The target is a bacterial addiction module toxin of the RelE/StbE family, possibly a single domain of it, and the binder is an antibody Fv.

Target sequence: MPAKYLSTDKSVQKQLKKLPLHINEKVIKVLSVIQENPLSGVRLHGDLKNYYKFRVGDYRIIYKFDKTLSIVEILKVEHRQGVYR

Starting design: VH: DVQLQESGPSLVKPSQTLSLTCSVTGDFTILFQWSWIRKFPGNRLEYMGYVGLGGRATYNPSLKSRISITRDTSKNQYYLDLNSVTTEDTATYYCANNRLEYWGQGTLVTVSA VL: DIVLTQSPATLSVTPGNSVSLSCRASQSVGRHLHWYQQKSHESPRLLIKYASTLHSGIPSRFRGRGRGTRFRLSINSVETEDFGMYFCQQNKSNHDTFGGGTKLEIK

Backbone model:
């Protein structure tokens, strides 16, 4: 079930601007995939908080889905372990 | 700060296509999703539809056969095309984000012979 | 379509007094009911989201309440800048709708 809304705050938007262009473009495409099917991510820490992660190359997107409000909230875009890469 | 501005013709003839552009400026707007809303004479507001991040649009069912909402993310521009207009399409047209928090100033479009 | 019926159509008030505006939905919208102000020659301005949450920058004299099919917007101690049109809007369905509006005017 698609979410009607996708939300970010300024900190997430700053994270996106710092990404290499080709990663930024991939992340934007993945955000649309998440909005079209919010339950397609992997639950974070089991099912305790309705939080999800979704992998994009060496990065992952952390998001929350509120089914009642039909909102995907993007919380973080972070590099997976691998500072040496 | 987010700023939206509608542009396009103020007069359209019946049976033609009404085409409007929403130009967006401001920090961090690339992830916004964009809606079109219109206000008829007599103060009635109608939600027309929105376009999402991937370019998929969702439309008001009453307009579905004649409306197209598209985006050009590289230009931060969003477009409304309304086909086969009649005088009943005379309204002030607004663009807004799909949460309806940021609105353009509106542009009056008159449909008249 | 979910029909939103606003009442009264026009409300006359002396500045300093308080008012309450009504919005009724033809079927339950839960808390997916939002309030907008539109003054002459201006764009709509979001006041209240999700029935009762005050939008950023909106004065605390505005208050929303309700759930399901019955909603109210209250304005305590109306100021001269508050005159204009007020609309409710629902986003429960895939097809957003607006109420017909209440005109708030000086008595």
């Amino acid at each position: 079930m698609p979410a009607k809304y996708l939300s970010t705050d300024k900190s997430v938007q700053k994270q996106l601007k710092k990404l290499p262009l080709h990663i930024n473009e991939k992340v934007i495409k993945v955000l649309s995939v998440i909005q079209e099917n919010p339950l397609s991510g992997v639950r974070l820490h089991g099912d305790l908080k309705n939080y999800y992660k979704f992998r994009v190359g060496d990065y992952r997107i952390i998001y929350k889905f509120d089914k009642t409000l039909s909102i995907v909230e993007i919380l973080k875009v972070e590099h997976r372990q691998g500072v040496y890469r | 700060d987010v700023q939206l501005q509608e542009s396009g013709p103020s007069l359209v003839k019946p049976s033609q296509t009404l085409s409007l552009t929403c130009s967006v400026t401001g920090d961090f707007t690339i992830l916004f999703q964009w809606s079109w809303i219109r206000k008829f004479p007599g103060n009635r507001l109608e939600y027309m539809g929105y376009v999402g991040l991937g370019g998929r649009a969702t439309y008001n069912p009453s307009l579905k056969s004649r409306i197209s909402i598209t985006r050009d993310t590289s230009k931060n521009q969003y477009y409304l095309d309304l086909n086969s207009v009649t005088t009943e399409d005379t309204a002030t047209y607004y663009c807004a984000n799909n949460r309806l928090e940021y609105w353009g100033q509106g542009t009056l479009v008159t449909v008249s012979a | 379509d979910i029909v939103l019926t606003q009442s009264p159509a026009t409300l006359s008030v002396t500045p300093g007094n308080s008012v309450s505006l009504s919005c009724r939905a033809s079927q339950s919208v839960g808390r997916h009911l939002h309030w907008y102000q539109q003054k002459s020659h201006e764009s709509p301005r979001l006041l209240i989201k999700y029935a009762s949450t005050l939008h950023s920058g909106i004065p605390s004299r505005f208050r929303g309440r309700g759930r399901g099919t019955r909603f109210r917007l209250s304005i305590n101690s109306v100021e001269t800048e508050d005159f204009g049109m007020y609309f409710c809007q629902q986003n429960k369905s895939n097809h957003d709708t607006f109420g017909g509006g209440t005109k708030l005017e000086i008595k």

The site spans the target's N-terminal stretch from P2 to T8, helical surfaces from K10 to K17 and I28 to E36, and a patch formed by T68, L69 and I71. Antibody residues carry VH or VL and are numbered sequentially along each chain; unprefixed residues belong to the target. All structures and binding effects here come from computation, not experiment. Each round mutates the template, the best design so far.

## Round 1: VH L31S and Q33Y

Judged against the starting template, the variant with VH L31S and VH Q33Y has a looser predicted hold. Originally, VH L31 packs against T8 and the target's own L31, while VH Q33 hydrogen-bonds to Q35. The variant cannot be placed reliably, so its contacts are unknown, and neither mutation can be singled out.

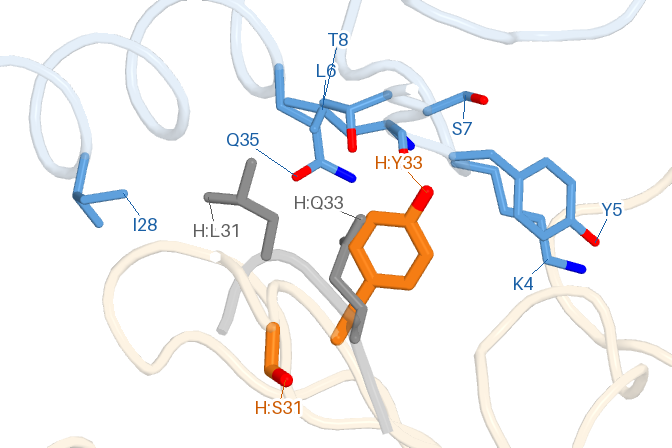
VH L31S and Q33Y overlaid on the earlier pose near T8, I28 and Q35, with old side chains gray, new ones orange and target residues blue. Each close-up shows one of several predicted models, with close polar atoms joined by dashes; the text counts only contacts that most of the models share.

## Round 2: VH N98Q and VL N91S

The predicted affinity with VH N98Q and VL N91S comes out ahead, and both are carried forward. VH Q98 still packs on Y5 and bonds to the K4 backbone, and VL S91 keeps the hydrogen bond to Y5. Nearby, the VL S93 backbone gains a bond to K4, and VL Y50 reaches I71. The pair may let the loops settle more closely, though their separate contributions are unknown.

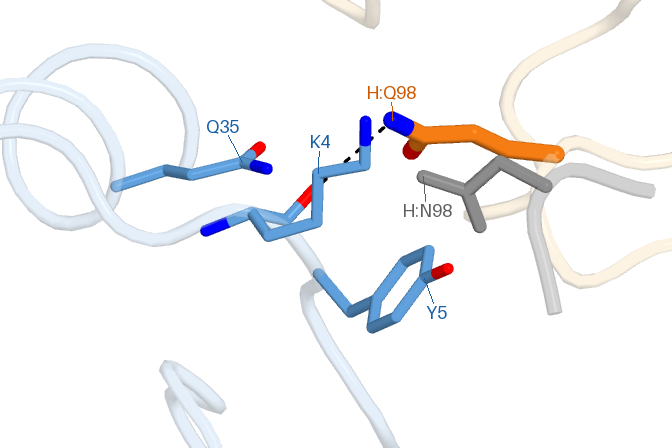
VH N98Q with K4, Y5 and Q35.

## Round 3: VL S91E and D96Y

Carrying VL S91E and VL D96Y, the binder is predicted to bind worse than the template. The salt bridge to K4 passes from VL D96 to VL E91, while VL Y96 packs on K4 and hydrogen-bonds to Y5. However, VL H32 loses its bond to the T68 backbone and VL Y50 leaves I71, suggesting that the larger side chains disturb their neighbours.

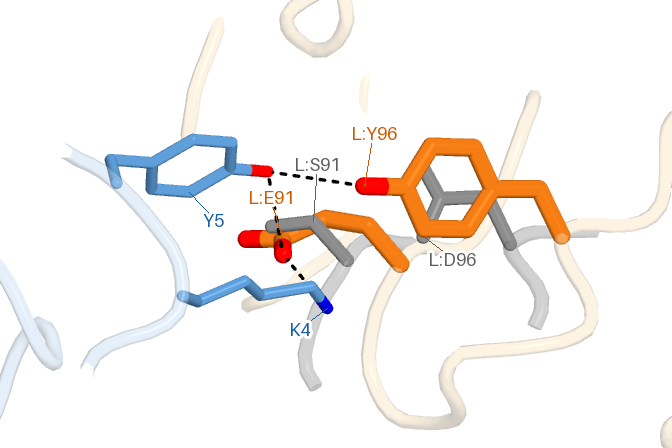
VL S91E and D96Y with K4 and Y5.

## Round 4: VH F28Y and VL Y50F

The variant with VH F28Y and VL Y50F is expected to bind about as strongly as the template, which is retained. VH Y28 keeps K10 and Q13, adding contact with K14 and a backbone bond to Q13. VL F50 packs on Y5, L69 and I71 just as tyrosine does. The rings seem to matter more than the hydroxyls, although opposing effects could cancel.

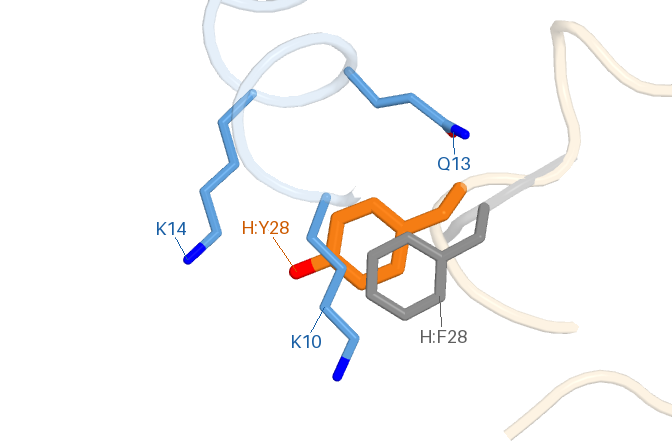
VH F28Y with K10, Q13 and K14.

## Round 5: VL Y50R

Once VL Y50R is introduced, the modelled interaction weakens. Tyrosine rests against Y5, L69 and I71, whereas arginine finds no lasting contact. A flexible, charged side chain appears to be a poor replacement for a ring on this largely hydrophobic patch.

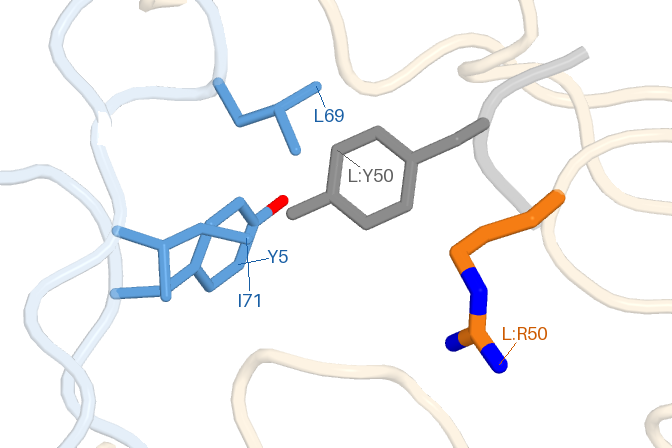
VL Y50R with Y5, L69 and I71.

## Round 6: VH I30T and VL D96E

With VH I30T and VL D96E, the computed hold is looser than the template's. VL E96 preserves the salt bridge to K4, but VH T30 gives up isoleucine's packing on Q13, and VH L31 loses the target's L31. Either the lost packing or the longer acid could be responsible.

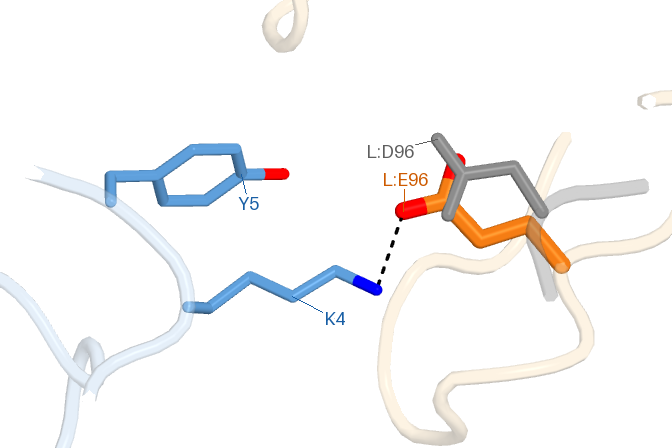
VL D96E with K4 and Y5.

## Round 7: VH G52T

The expected affinity of the VH G52T variant comes out ahead, making it the template. Glycine has no consistent contact, and threonine only grazes Q35 and E36. Its neighbours VH L53 and VH R56 gain packing on I28 and E36, respectively, though some contacts elsewhere lapse. Threonine may act by steadying CDR-H2, since it restricts the backbone more than glycine does.

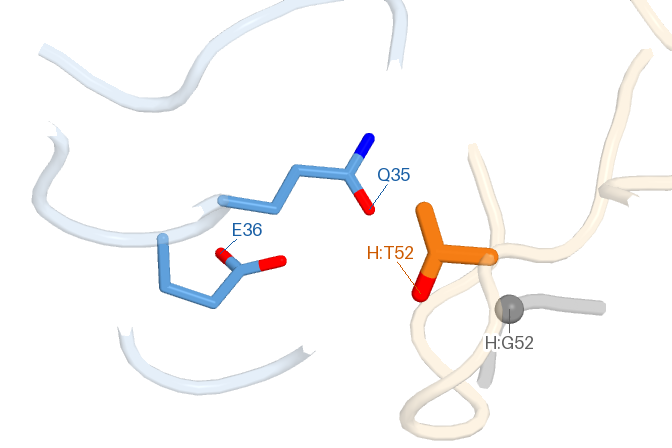
VH G52T with Q35 and E36.

## Round 8: VL D96Y

Carrying VL D96Y, the binder is predicted to bind far worse than the template. The mutation removes the acid paired with K4, and no dependable pose emerges. The milder decline in round 3, on an earlier template, may reflect the replacement charge supplied there by VL E91.

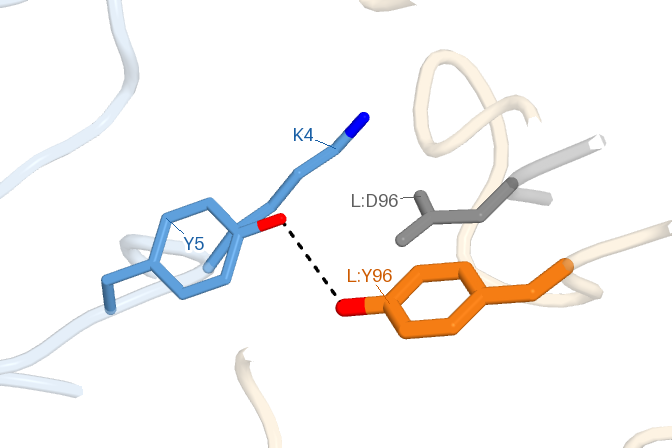
VL D96Y with K4 and Y5.

## Round 9: VL H32Q

The VL H32Q variant is predicted to bind more strongly, and it becomes the template. Glutamine keeps histidine's packing on L69 but drops the hydrogen bond to the T68 backbone. The contacts do not explain the gain, but that bond appears dispensable.

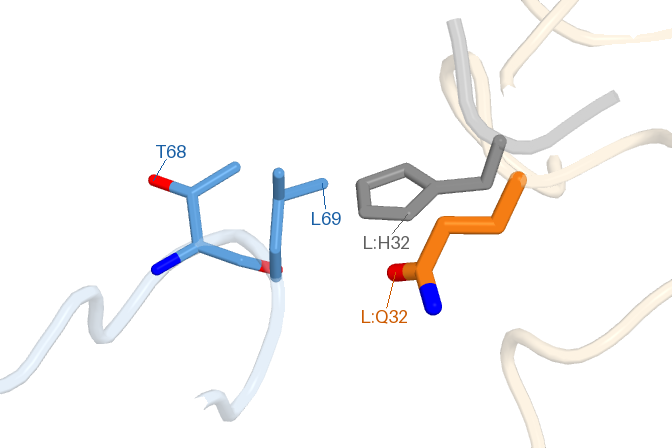
VL H32Q with T68 and L69.

## Round 10: VH F28A

Once VH F28A is introduced, the predicted interaction weakens. Phenylalanine lies against Q13 and K14, which alanine fails to engage, and VH L31 loses T8 and L16. New contacts from VH D27 and VH I30 do not make up the difference. The ring may help seat CDR-H1 along the helix.

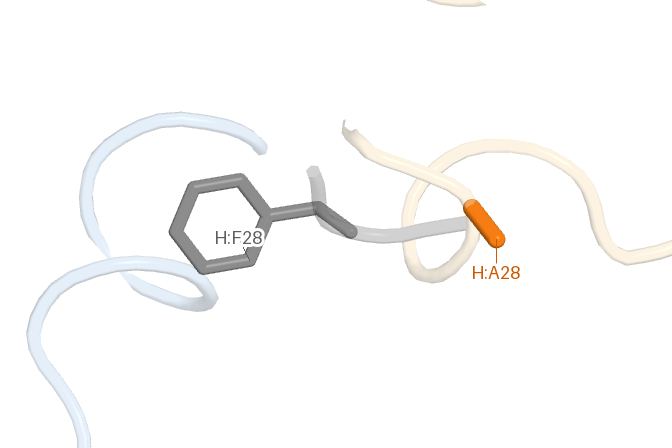
VH F28A with the old binder overlaid on the new pose, and no target residue near enough to draw.

## Round 11: VH T58V and R99F

Judged against the template, the variant with VH T58V and VH R99F has a firmer modelled hold, and both mutations are kept. VH F99 extends arginine's packing on Y5 to S7, and VH Q98 shifts its backbone partner from K4 to L6. VH position 58 makes no sustained contact in either form. A ring beside Y5 is a plausible source of the gain, but an indirect effect of valine cannot be excluded.

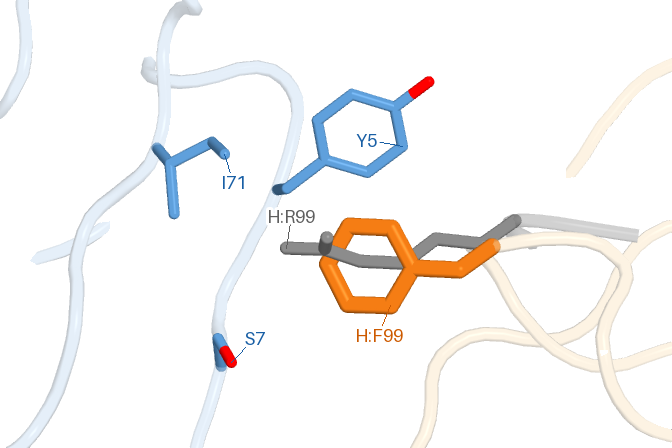
VH R99F with Y5, S7 and I71.

## Round 12: VH F32I and L53D

The computed affinity with VH F32I and VH L53D comes out far behind. VH F32 only brushes Q13, whereas VH L53 packs on L6 and I28; neither replacement holds a contact. CDR-H1 also loses packing through VH F28 and VH L31. Placing a charge against hydrophobic residues is a likely cost, though the mutations are not separated.

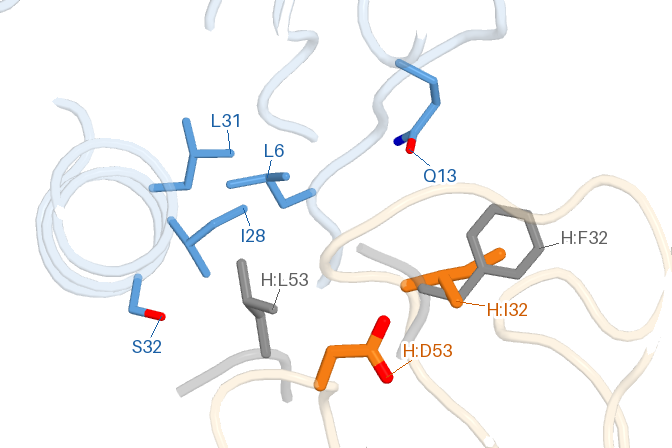
VH F32I and L53D with L6, Q13, I28, L31 and S32.

## Round 13: VH I30G

Carrying VH I30G, the binder is expected to bind much like the template, which stays. Isoleucine has no stable contact in this template, and glycine only skims T8 and Q13. VH T29 takes over Q13 and K17 from VH F28, suggesting that the loop can rearrange at little net cost.

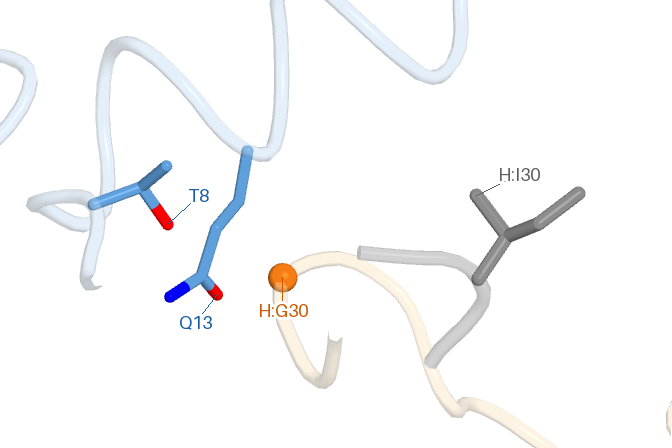
VH I30G near T8 and Q13, with the old binder overlaid on the new pose.

## Round 14: VH Y50S and R56V

The variant with VH Y50S and VH R56V is predicted to bind much less strongly. Valine gives up arginine's salt bridge and scarcely reaches E36, while serine loses tyrosine's faint contact with K4. VH T52 also leaves Q35. The missing charge pair is the most evident explanation, but removing the tyrosine could unsettle CDR-H2 too.

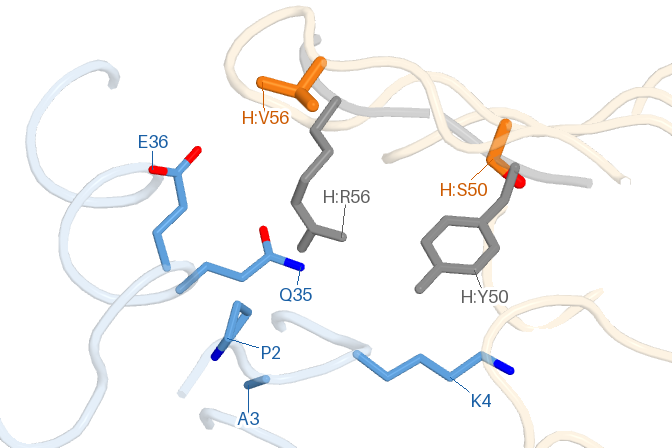
VH Y50S and R56V with P2, A3, K4, Q35 and E36.

## Round 15: VH Q33L

Once VH Q33L is introduced, the predicted interaction weakens sharply. Glutamine hydrogen-bonds to both the K4 backbone and Q35, tying together two parts of the site. Leucine merely packs on K4, and VH L53 loses L6. Since the two side chains are similar in size, the amide appears to be what matters.

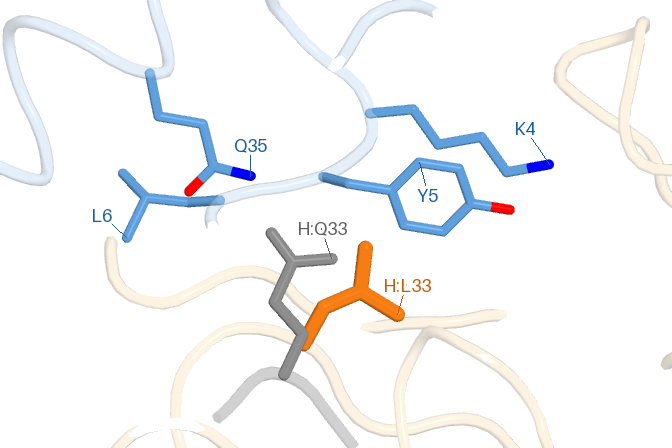
VH Q33L with K4, Y5, L6 and Q35.

## What the target favors

The best design, from round 11, carries VH G52T, T58V, N98Q and R99F with VL H32Q and N91S. It is predicted to bind far better than the start, with a confidently modelled interface.

Final design: VH: DVQLQESGPSLVKPSQTLSLTCSVTGDFTILFQWSWIRKFPGNRLEYMGYVTLGGRAVYNPSLKSRISITRDTSKNQYYLDLNSVTTEDTATYYCANQFLEYWGQGTLVTVSA VL: DIVLTQSPATLSVTPGNSVSLSCRASQSVGRQLHWYQQKSHESPRLLIKYASTLHSGIPSRFRGRGRGTRFRLSINSVETEDFGMYFCQQSKSNHDTFGGGTKLEIK

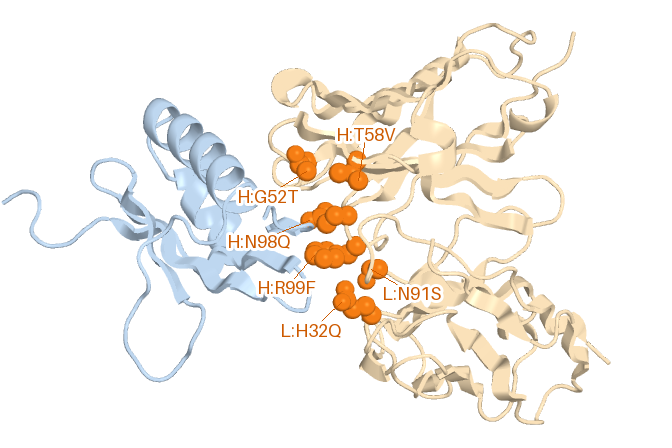
The final complex, with the target pale blue, the binder pale orange and side chains differing from the start as orange spheres.

The predictions favor a polar network around K4: an acid at VL 96, backbone bonds from VL S91 and VL S93, and glutamine at VH 33 bridging to Q35. Beside it, they favor arginine at VH 56 facing E36, with threonine rather than glycine at VH 52.

The remaining interface appears to rest largely on packing. Rings suit VH 28 against the Q13 helix, VH 99 against Y5 and S7, and VL 50 against L69, which VL Q32 also contacts. Leucines at VH 31 and VH 53 cover L6, L16, I28 and L31, while VH Q98 lies against Y5 and bonds to the L6 backbone.

The predictions disfavor leaving K4 or E36 without an opposite charge, replacing the VH Q33 amide with a hydrocarbon, trimming VH F28 to alanine, and introducing charges against the hydrophobic patches.